# A helical minibinder against a bacterial ferredoxin

A cysteine, set in a loop beside a proline, is the landmark of this site on a bacterial ferredoxin, a small iron–sulfur electron carrier. Nearby lie a second loop, rich in small residues, and helices bearing both nonpolar and charged side chains.

The target sequence is: MRIEVKRDLCIGASSCVIVAPGVFELDSELKAIVKDPNGADAHTILEAARACPTLAIYLYDDDGKQIFPLPPAPTS

The starting design, a minibinder of 81 residues, is: PMSAAARREDRIVDMVREIQEAMRRYVAENRLKDPISDRDARRIVRRKFRKYGFSVKRDPRDFRRLVRSGKVVARAAIAMQ

In silico complex, binder last:
């Protein structure tokens, strides 16, 4: 699983660090960074991403397919 | 509370979500224009900490992180009013 934090979307809420402290940490600007992409299981990493109030955490599988965030419901 | 049946990670996720909602609600209800006070932020987080079976004594680092987190969410909510 590949993890990307969109720094410009991160407001420093640190929800991901609280949920998955083995995976995320805050840098000196209070933005989330990935310290260990293997620091928690996939379920925990997904829940950390879901807990981000600005959805700043993007997850990709080994094939490069975006797992999270999923595209919003299709336009009508 | 769900503490006896729920895994710690699941309780943390639910608690974090509720804190964010509580902060946004606090800002809206009080028409807050200045940053939420440390006292009020701690009060909100402590209430949720207890609800989800956490202790400030046992988890002081998570408590501090959630207080800081809640203040950030509240500041964002003020900016969006």
């Amino acid at each position: 699983m590949r993890i990307e934090v969109k720094r410009d979307l991160c407001i420093g809420a640190s929800s991901c660090v609280i949920v998955a402290p083995g995976v995320f940490e805050l840098d000196s600007e209070l933005k989330a960074i990935v310290k260990d992409p293997n620091g928690a299981d996939a379920h925990t990493i997904l829940e950390a991403a879901r807990a981000c109030p600005t959805l700043a955490i993007y997850l990709y599988d080994d094939d490069g397919k975006q797992i999270f965030p999923l595209p919003p419901a299709p336009t009508s | 509370p769900m503490s006896a049946a729920a895994r710690r990670e699941d309780r943390i996720v639910d608690m974090v979500r509720e804190i964010q909602e509580a902060m946004r609600r606090y800002v809206a209800e009080n028409r807050l224009k200045d940053p939420i006070s440390d006292r009020d932020a701690r009060r909100i987080v402590r209430r949720k900490f207890r609800k989800y079976g956490f202790s400030v004594k046992r988890d002081p680092r998570d408590f501090r992180r959630l207080v800081r987190s809640g203040k950030v969410v509240a500041r964002a909510a003020i900016a969006m009013q």

Every structure and every effect on binding described here comes from a computational model and its assessment of the interface, not from measurement. Each round tests a variant against the current lead, the best design up to that point. Mutations are always in the binder, and target residues are identified as such.

## Arginines on the third helix

Round 1 tests R68L, and predicted binding is weaker than for the starting design. The model places neither version on the target with confidence, so contacts cannot explain the difference.

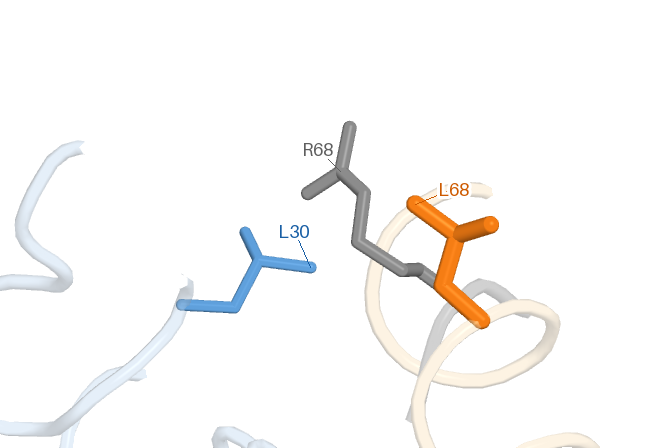
R68L is shown near target L30, with the old side chain in gray, the new one in orange and the target residue in blue. Throughout, dashed lines are the polar contacts of just the one model drawn; some don't hold up in repeat predictions, and the text doesn't count them.

In round 2, R65L also scores below the starting design, which remains the current lead. The binder's placement is again uncertain both before and after the mutation.

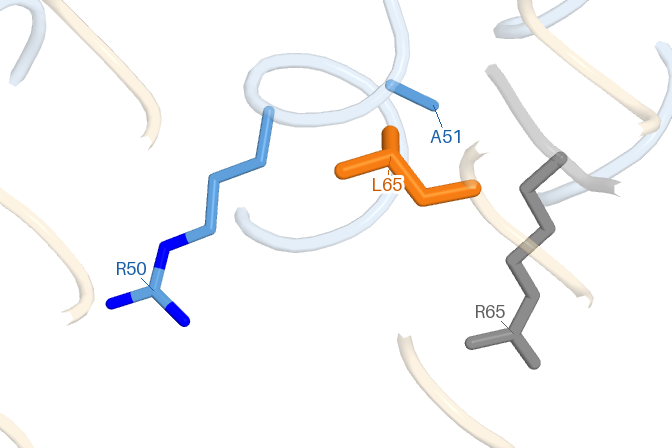
R65L is shown with target R50 and A51, the old binder superimposed on the new pose.

## The first helix and the target's helical face

With E9R in round 3, predicted affinity increases. The binder now takes a defined position, in which R9 lies against target T44 and forms a hydrogen bond to it. Arginine offers both a long aliphatic stem and a hydrogen-bonding tip, and its charge may suit the neighbourhood of target E47 better than glutamate's does. E9R is carried forward.

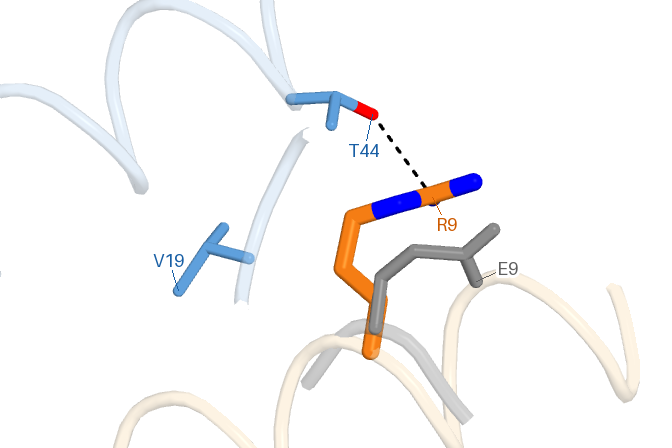
E9R is shown with target V19 and T44.

Round 4 introduces R17Y, which leaves predicted binding about the same. The arginine has no persistent partner, whereas the tyrosine rests against target R50 and A51. The added contact brings no clear benefit, and the mutation is not kept.

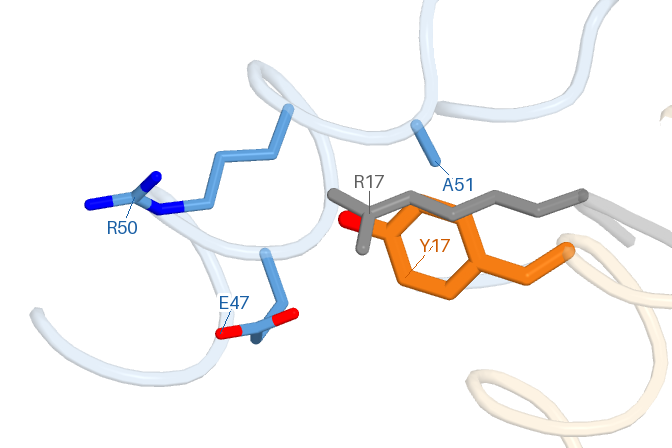
R17Y is shown with target E47, R50 and A51.

The pair V16I/R17M, in round 5, is predicted to bind better and joins the current lead. V16 grazes target S15, I18 and A51, and the larger I16 also reaches target V19. M17 makes light contact with target R50 and A51. A fuller nonpolar surface may help, as may the removal of a positive charge near target R50, but the two mutations cannot be credited separately.

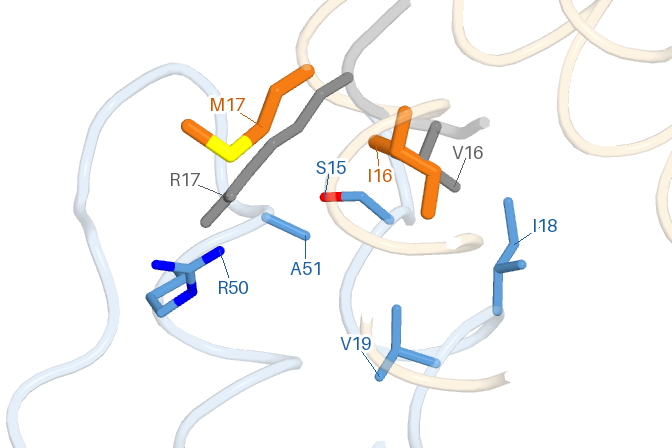
V16I/R17M is shown with target S15, I18, V19, R50 and A51.

## Side chains across the two-helix face

Round 6 returns to the third helix with R65I, and predicted binding is far weaker. In the current lead, R65 lies against target I18, while the variant has no reliable placement. Arginine's flexible stem can act as a hydrophobic surface, and the shorter, branched isoleucine may be unable to reproduce that fit.

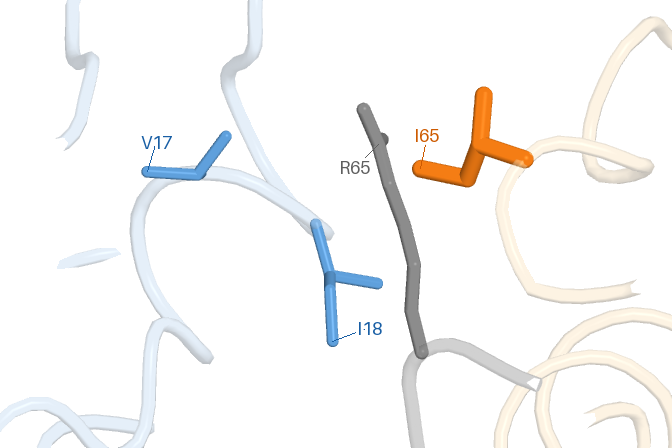
R65I is shown with target V17 and I18, the variant superimposed on the earlier design's pose.

The predicted effect of V72L in round 7 is strongly negative. V72, also on the third helix, nestles against I11 and A13 of the target loop. With leucine, the model no longer settles on a binding arrangement, which suggests little room for a longer side chain.

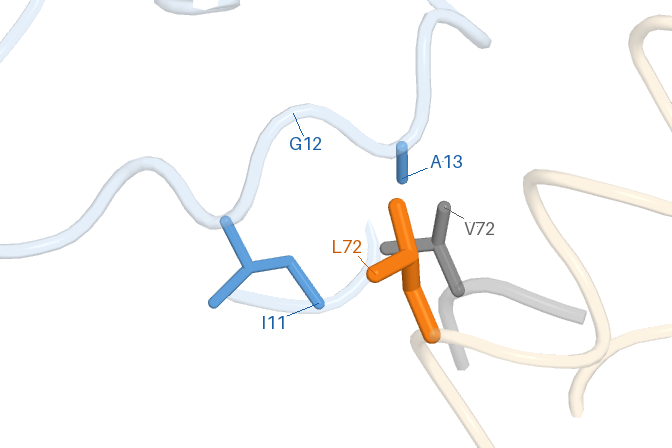
V72L is shown with target I11, G12 and A13.

In round 8, D14E on the first helix scores about level with the current lead and is not adopted. D14 forms a salt bridge with target R50, whereas E14 makes no lasting contact. This ion pair apparently contributes little, as is common when water competes for both charges.

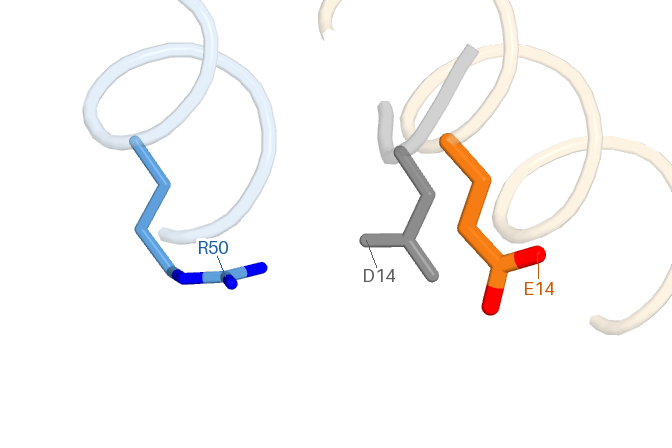
D14E is shown with target R50.

Round 9 places A76G in the third helix, and predicted affinity decreases sharply. A76 only brushes target I11, yet the glycine variant cannot be positioned confidently. So light a contact hardly explains the loss, and glycine's tendency to destabilize helices may be the larger factor.

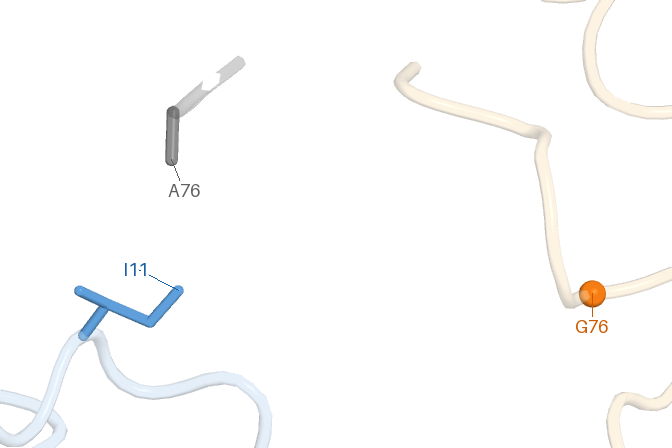
A76G is shown with target I11, the variant overlaid on the earlier design's pose.

M17E, in round 10, is predicted to bind worse. Glutamate keeps a marginal contact with target R50 but gives up methionine's contact with target A51. Elsewhere, binder D10 loses its hydrogen bond to target H43. No salt bridge to target R50 appears, so the carboxylate may sit beside a nonpolar patch without compensation.

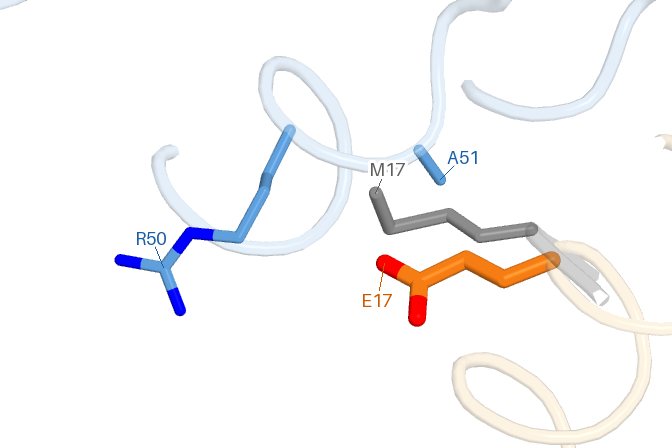
M17E is shown with target R50 and A51.

Round 11 tests V72Y, which scores far below the current lead. Valine's fit against target I11 and A13 gives way to an uncertain placement. As with leucine, excess bulk against the loop is a plausible cause.

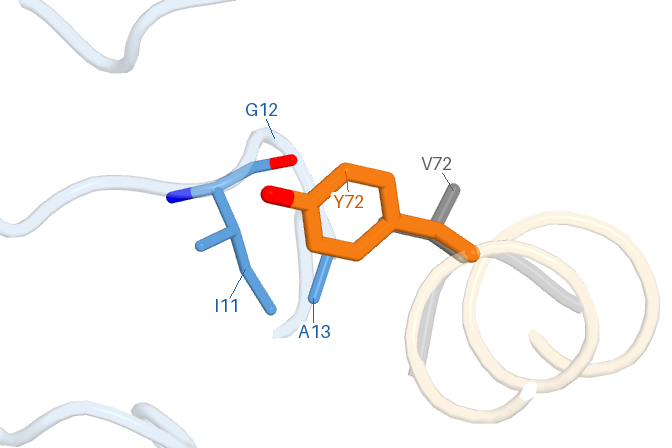
V72Y is shown with target I11, G12 and A13, the variant overlaid on the earlier design's pose.

With I16S in round 12, predicted binding is much weaker. Isoleucine lightly touches target S15, I18, V19 and A51, and the serine variant has no dependable position. These modest contacts may together shield a largely nonpolar patch that a small hydroxyl side chain cannot cover. The current lead remains E9R/V16I/R17M.

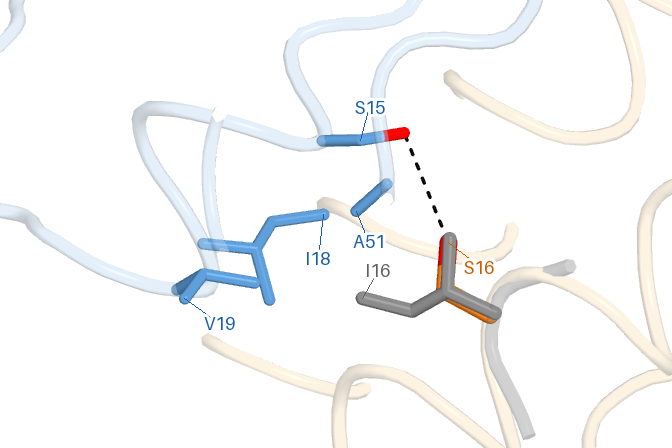
I16S is shown with target S15, I18, V19 and A51.

## Aspartates at the rim

Round 13 makes D10S on the first helix, and the predicted effect is positive. D10 forms a hydrogen bond to target H43 but also sits close to the like charge of target E47. Serine just touches that glutamate. Relief of repulsion probably outweighs the lost hydrogen bond, and D10S is retained.

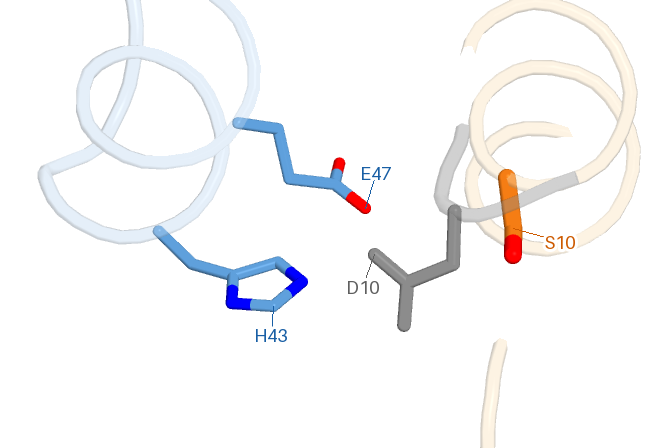
D10S is shown with target H43 and E47.

In round 14, D62L on the third helix makes predicted binding far stronger and enters the current lead. D62 has no stable contact, while L62 grazes target I18. Packing shifts around it: binder I16 settles against target S15, and binder L66 loses its contact with target I18. The new leucine contact seems too slight to account for the whole gain, so removing a charge near a nonpolar patch or reseating the helices may contribute.

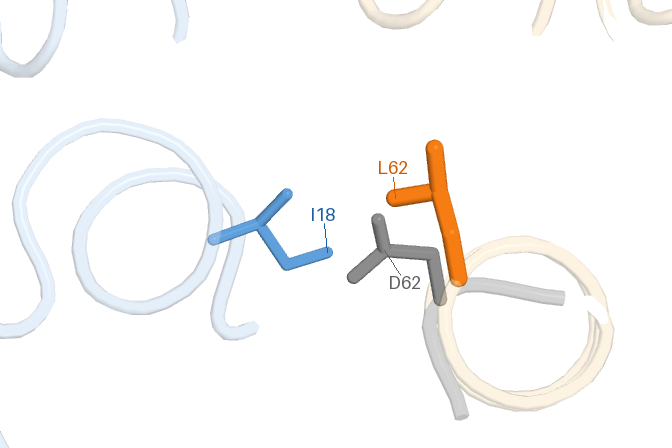
D62L is shown with target I18.

## Around the target's loops and adjoining helices

R65M, in round 15, leaves predicted affinity essentially unchanged, so arginine stays. Methionine lies against target I18 as arginine does, and binder R68 gains a hydrogen bond to target S14. Set beside the leucine and isoleucine results, this suggests that a long, unbranched chain matters more than charge here, although those variants are built on different leads.

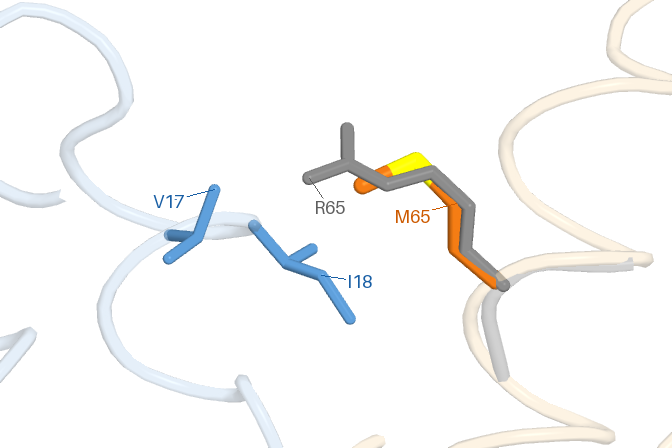
R65M is shown with target V17 and I18.

Round 16 tests M17W, which is predicted to bind far worse. M17 by now sits firmly against target A51. Tryptophan instead leans on target R50 and donates a hydrogen bond to its backbone, while binder R9 gains a salt bridge with target E47. The contacts do not readily explain so large a decline, although tryptophan shares with glutamate the loss of target A51, which the tolerated tyrosine reaches.

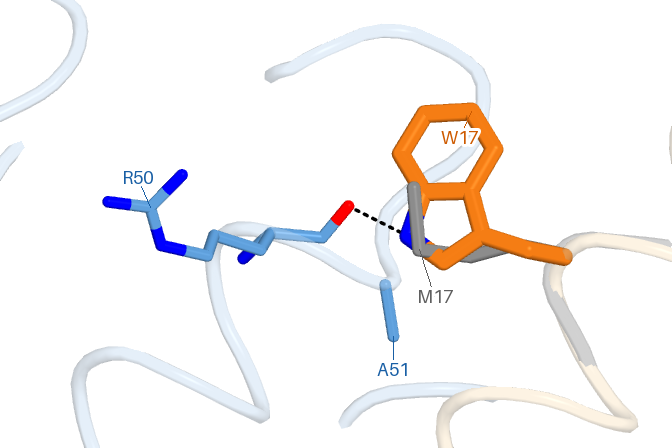
M17W is shown with target R50 and A51.

With R68L/V72F in round 17, predicted affinity decreases steeply. R68 donates a hydrogen bond to the backbone of target G12, whereas L68 finds no steady partner. F72 trades valine's contact with target I11 for target G12 and L30, while keeping target A13. Either mutation could be responsible, since R68L and larger residues at position 72 each fare poorly in earlier rounds.

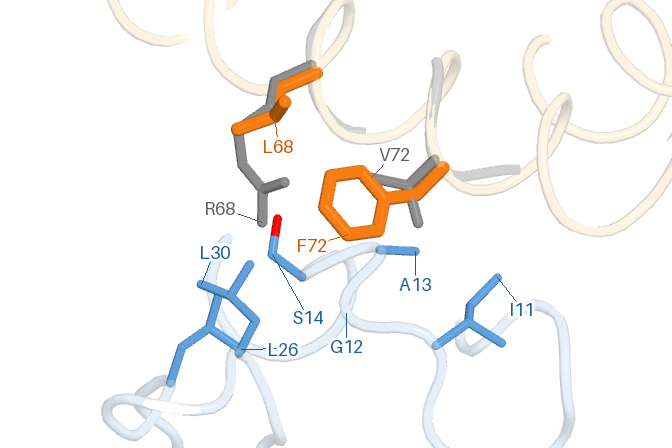
R68L/V72F is shown with target I11, G12, A13, S14, L26 and L30.

Round 18 brings Q20W to the first helix, with a negative predicted effect. Both side chains form a hydrogen bond to the backbone of target A51 and rest on target P53, next to the landmark cysteine, C52. Tryptophan adds contact with target S15, binder R9 pairs with target E47, and binder S69 gains a hydrogen bond to target S14. However, binder I16 loses its packing against target I18, so the large ring may disturb the neighbouring nonpolar fit.

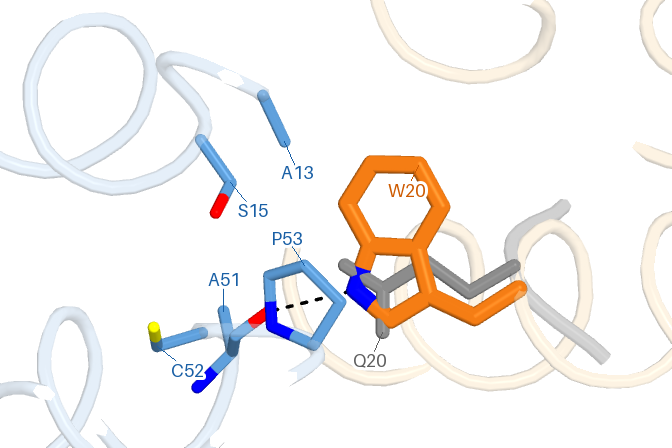
Q20W is shown with target A13, S15, A51, C52 and P53.

In round 19, A76E scores about the same as the current lead and is not kept. Glutamate makes fuller contact with target I11 than alanine does, presumably through its methylene groups. Both residues suit helices, consistent with the idea that glycine's cost here arises in the backbone.

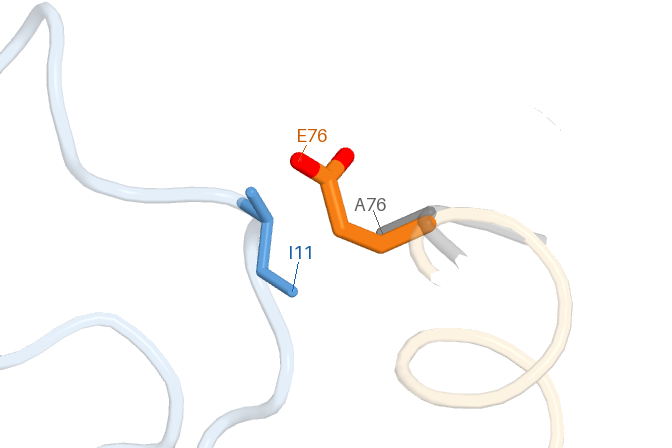
A76E is shown with target I11.

## The assembled interface

The best design overall is the one from round 14, E9R/D10S/V16I/R17M/D62L. It is predicted to bind far better than the starting design, and its interface is modelled with confidence.

Its sequence is: PMSAAARRRSRIVDMIMEIQEAMRRYVAENRLKDPISDRDARRIVRRKFRKYGFSVKRDPRLFRRLVRSGKVVARAAIAMQ

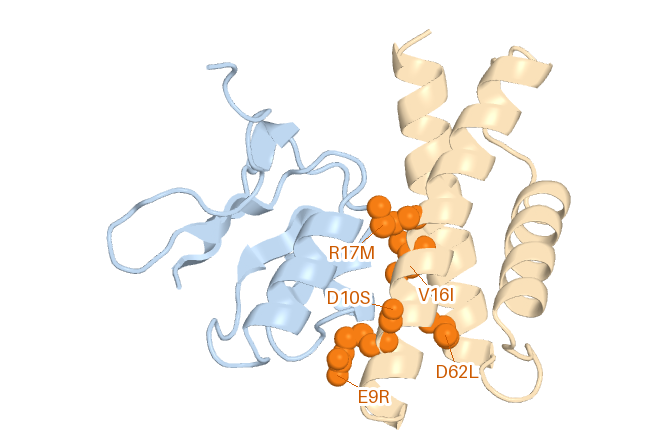
The whole final complex is shown with the target in pale blue, the binder in pale orange and the side chains that differ from the start as orange spheres.

On the binder's first helix, the predictions favor a nonpolar strip with a hydrogen-bonding residue at each end. R9 bonds to target T44 and covers target V19, while Q20 bonds to the backbone of target A51 and rests on target P53. Between them, V13 meets target V19 and E47, I16 meets target S15 and I18, and M17 meets target A51.

On the third helix, they favor a long, unbranched side chain at position 65 against target I18, a compact valine at 72 against target I11 and A13, and a helix-forming residue at 76. Binder R68 and S69 bond to the backbones of target G12 and A13 respectively, and binder V73 covers target P53. The roles of V13, S69 and V73 rest on the modelled structure alone, as none is mutated.

At the rim, the predictions prefer serine at binder position 10 and leucine at 62 to aspartate. They disfavor glutamate at 9 or 17, serine at 16, tryptophan at 17 or 20, branched side chains at 65, leucine at 68, added bulk at 72 and glycine at 76. On this surface, predicted binding follows close fit and compatible charge more than it follows added contacts.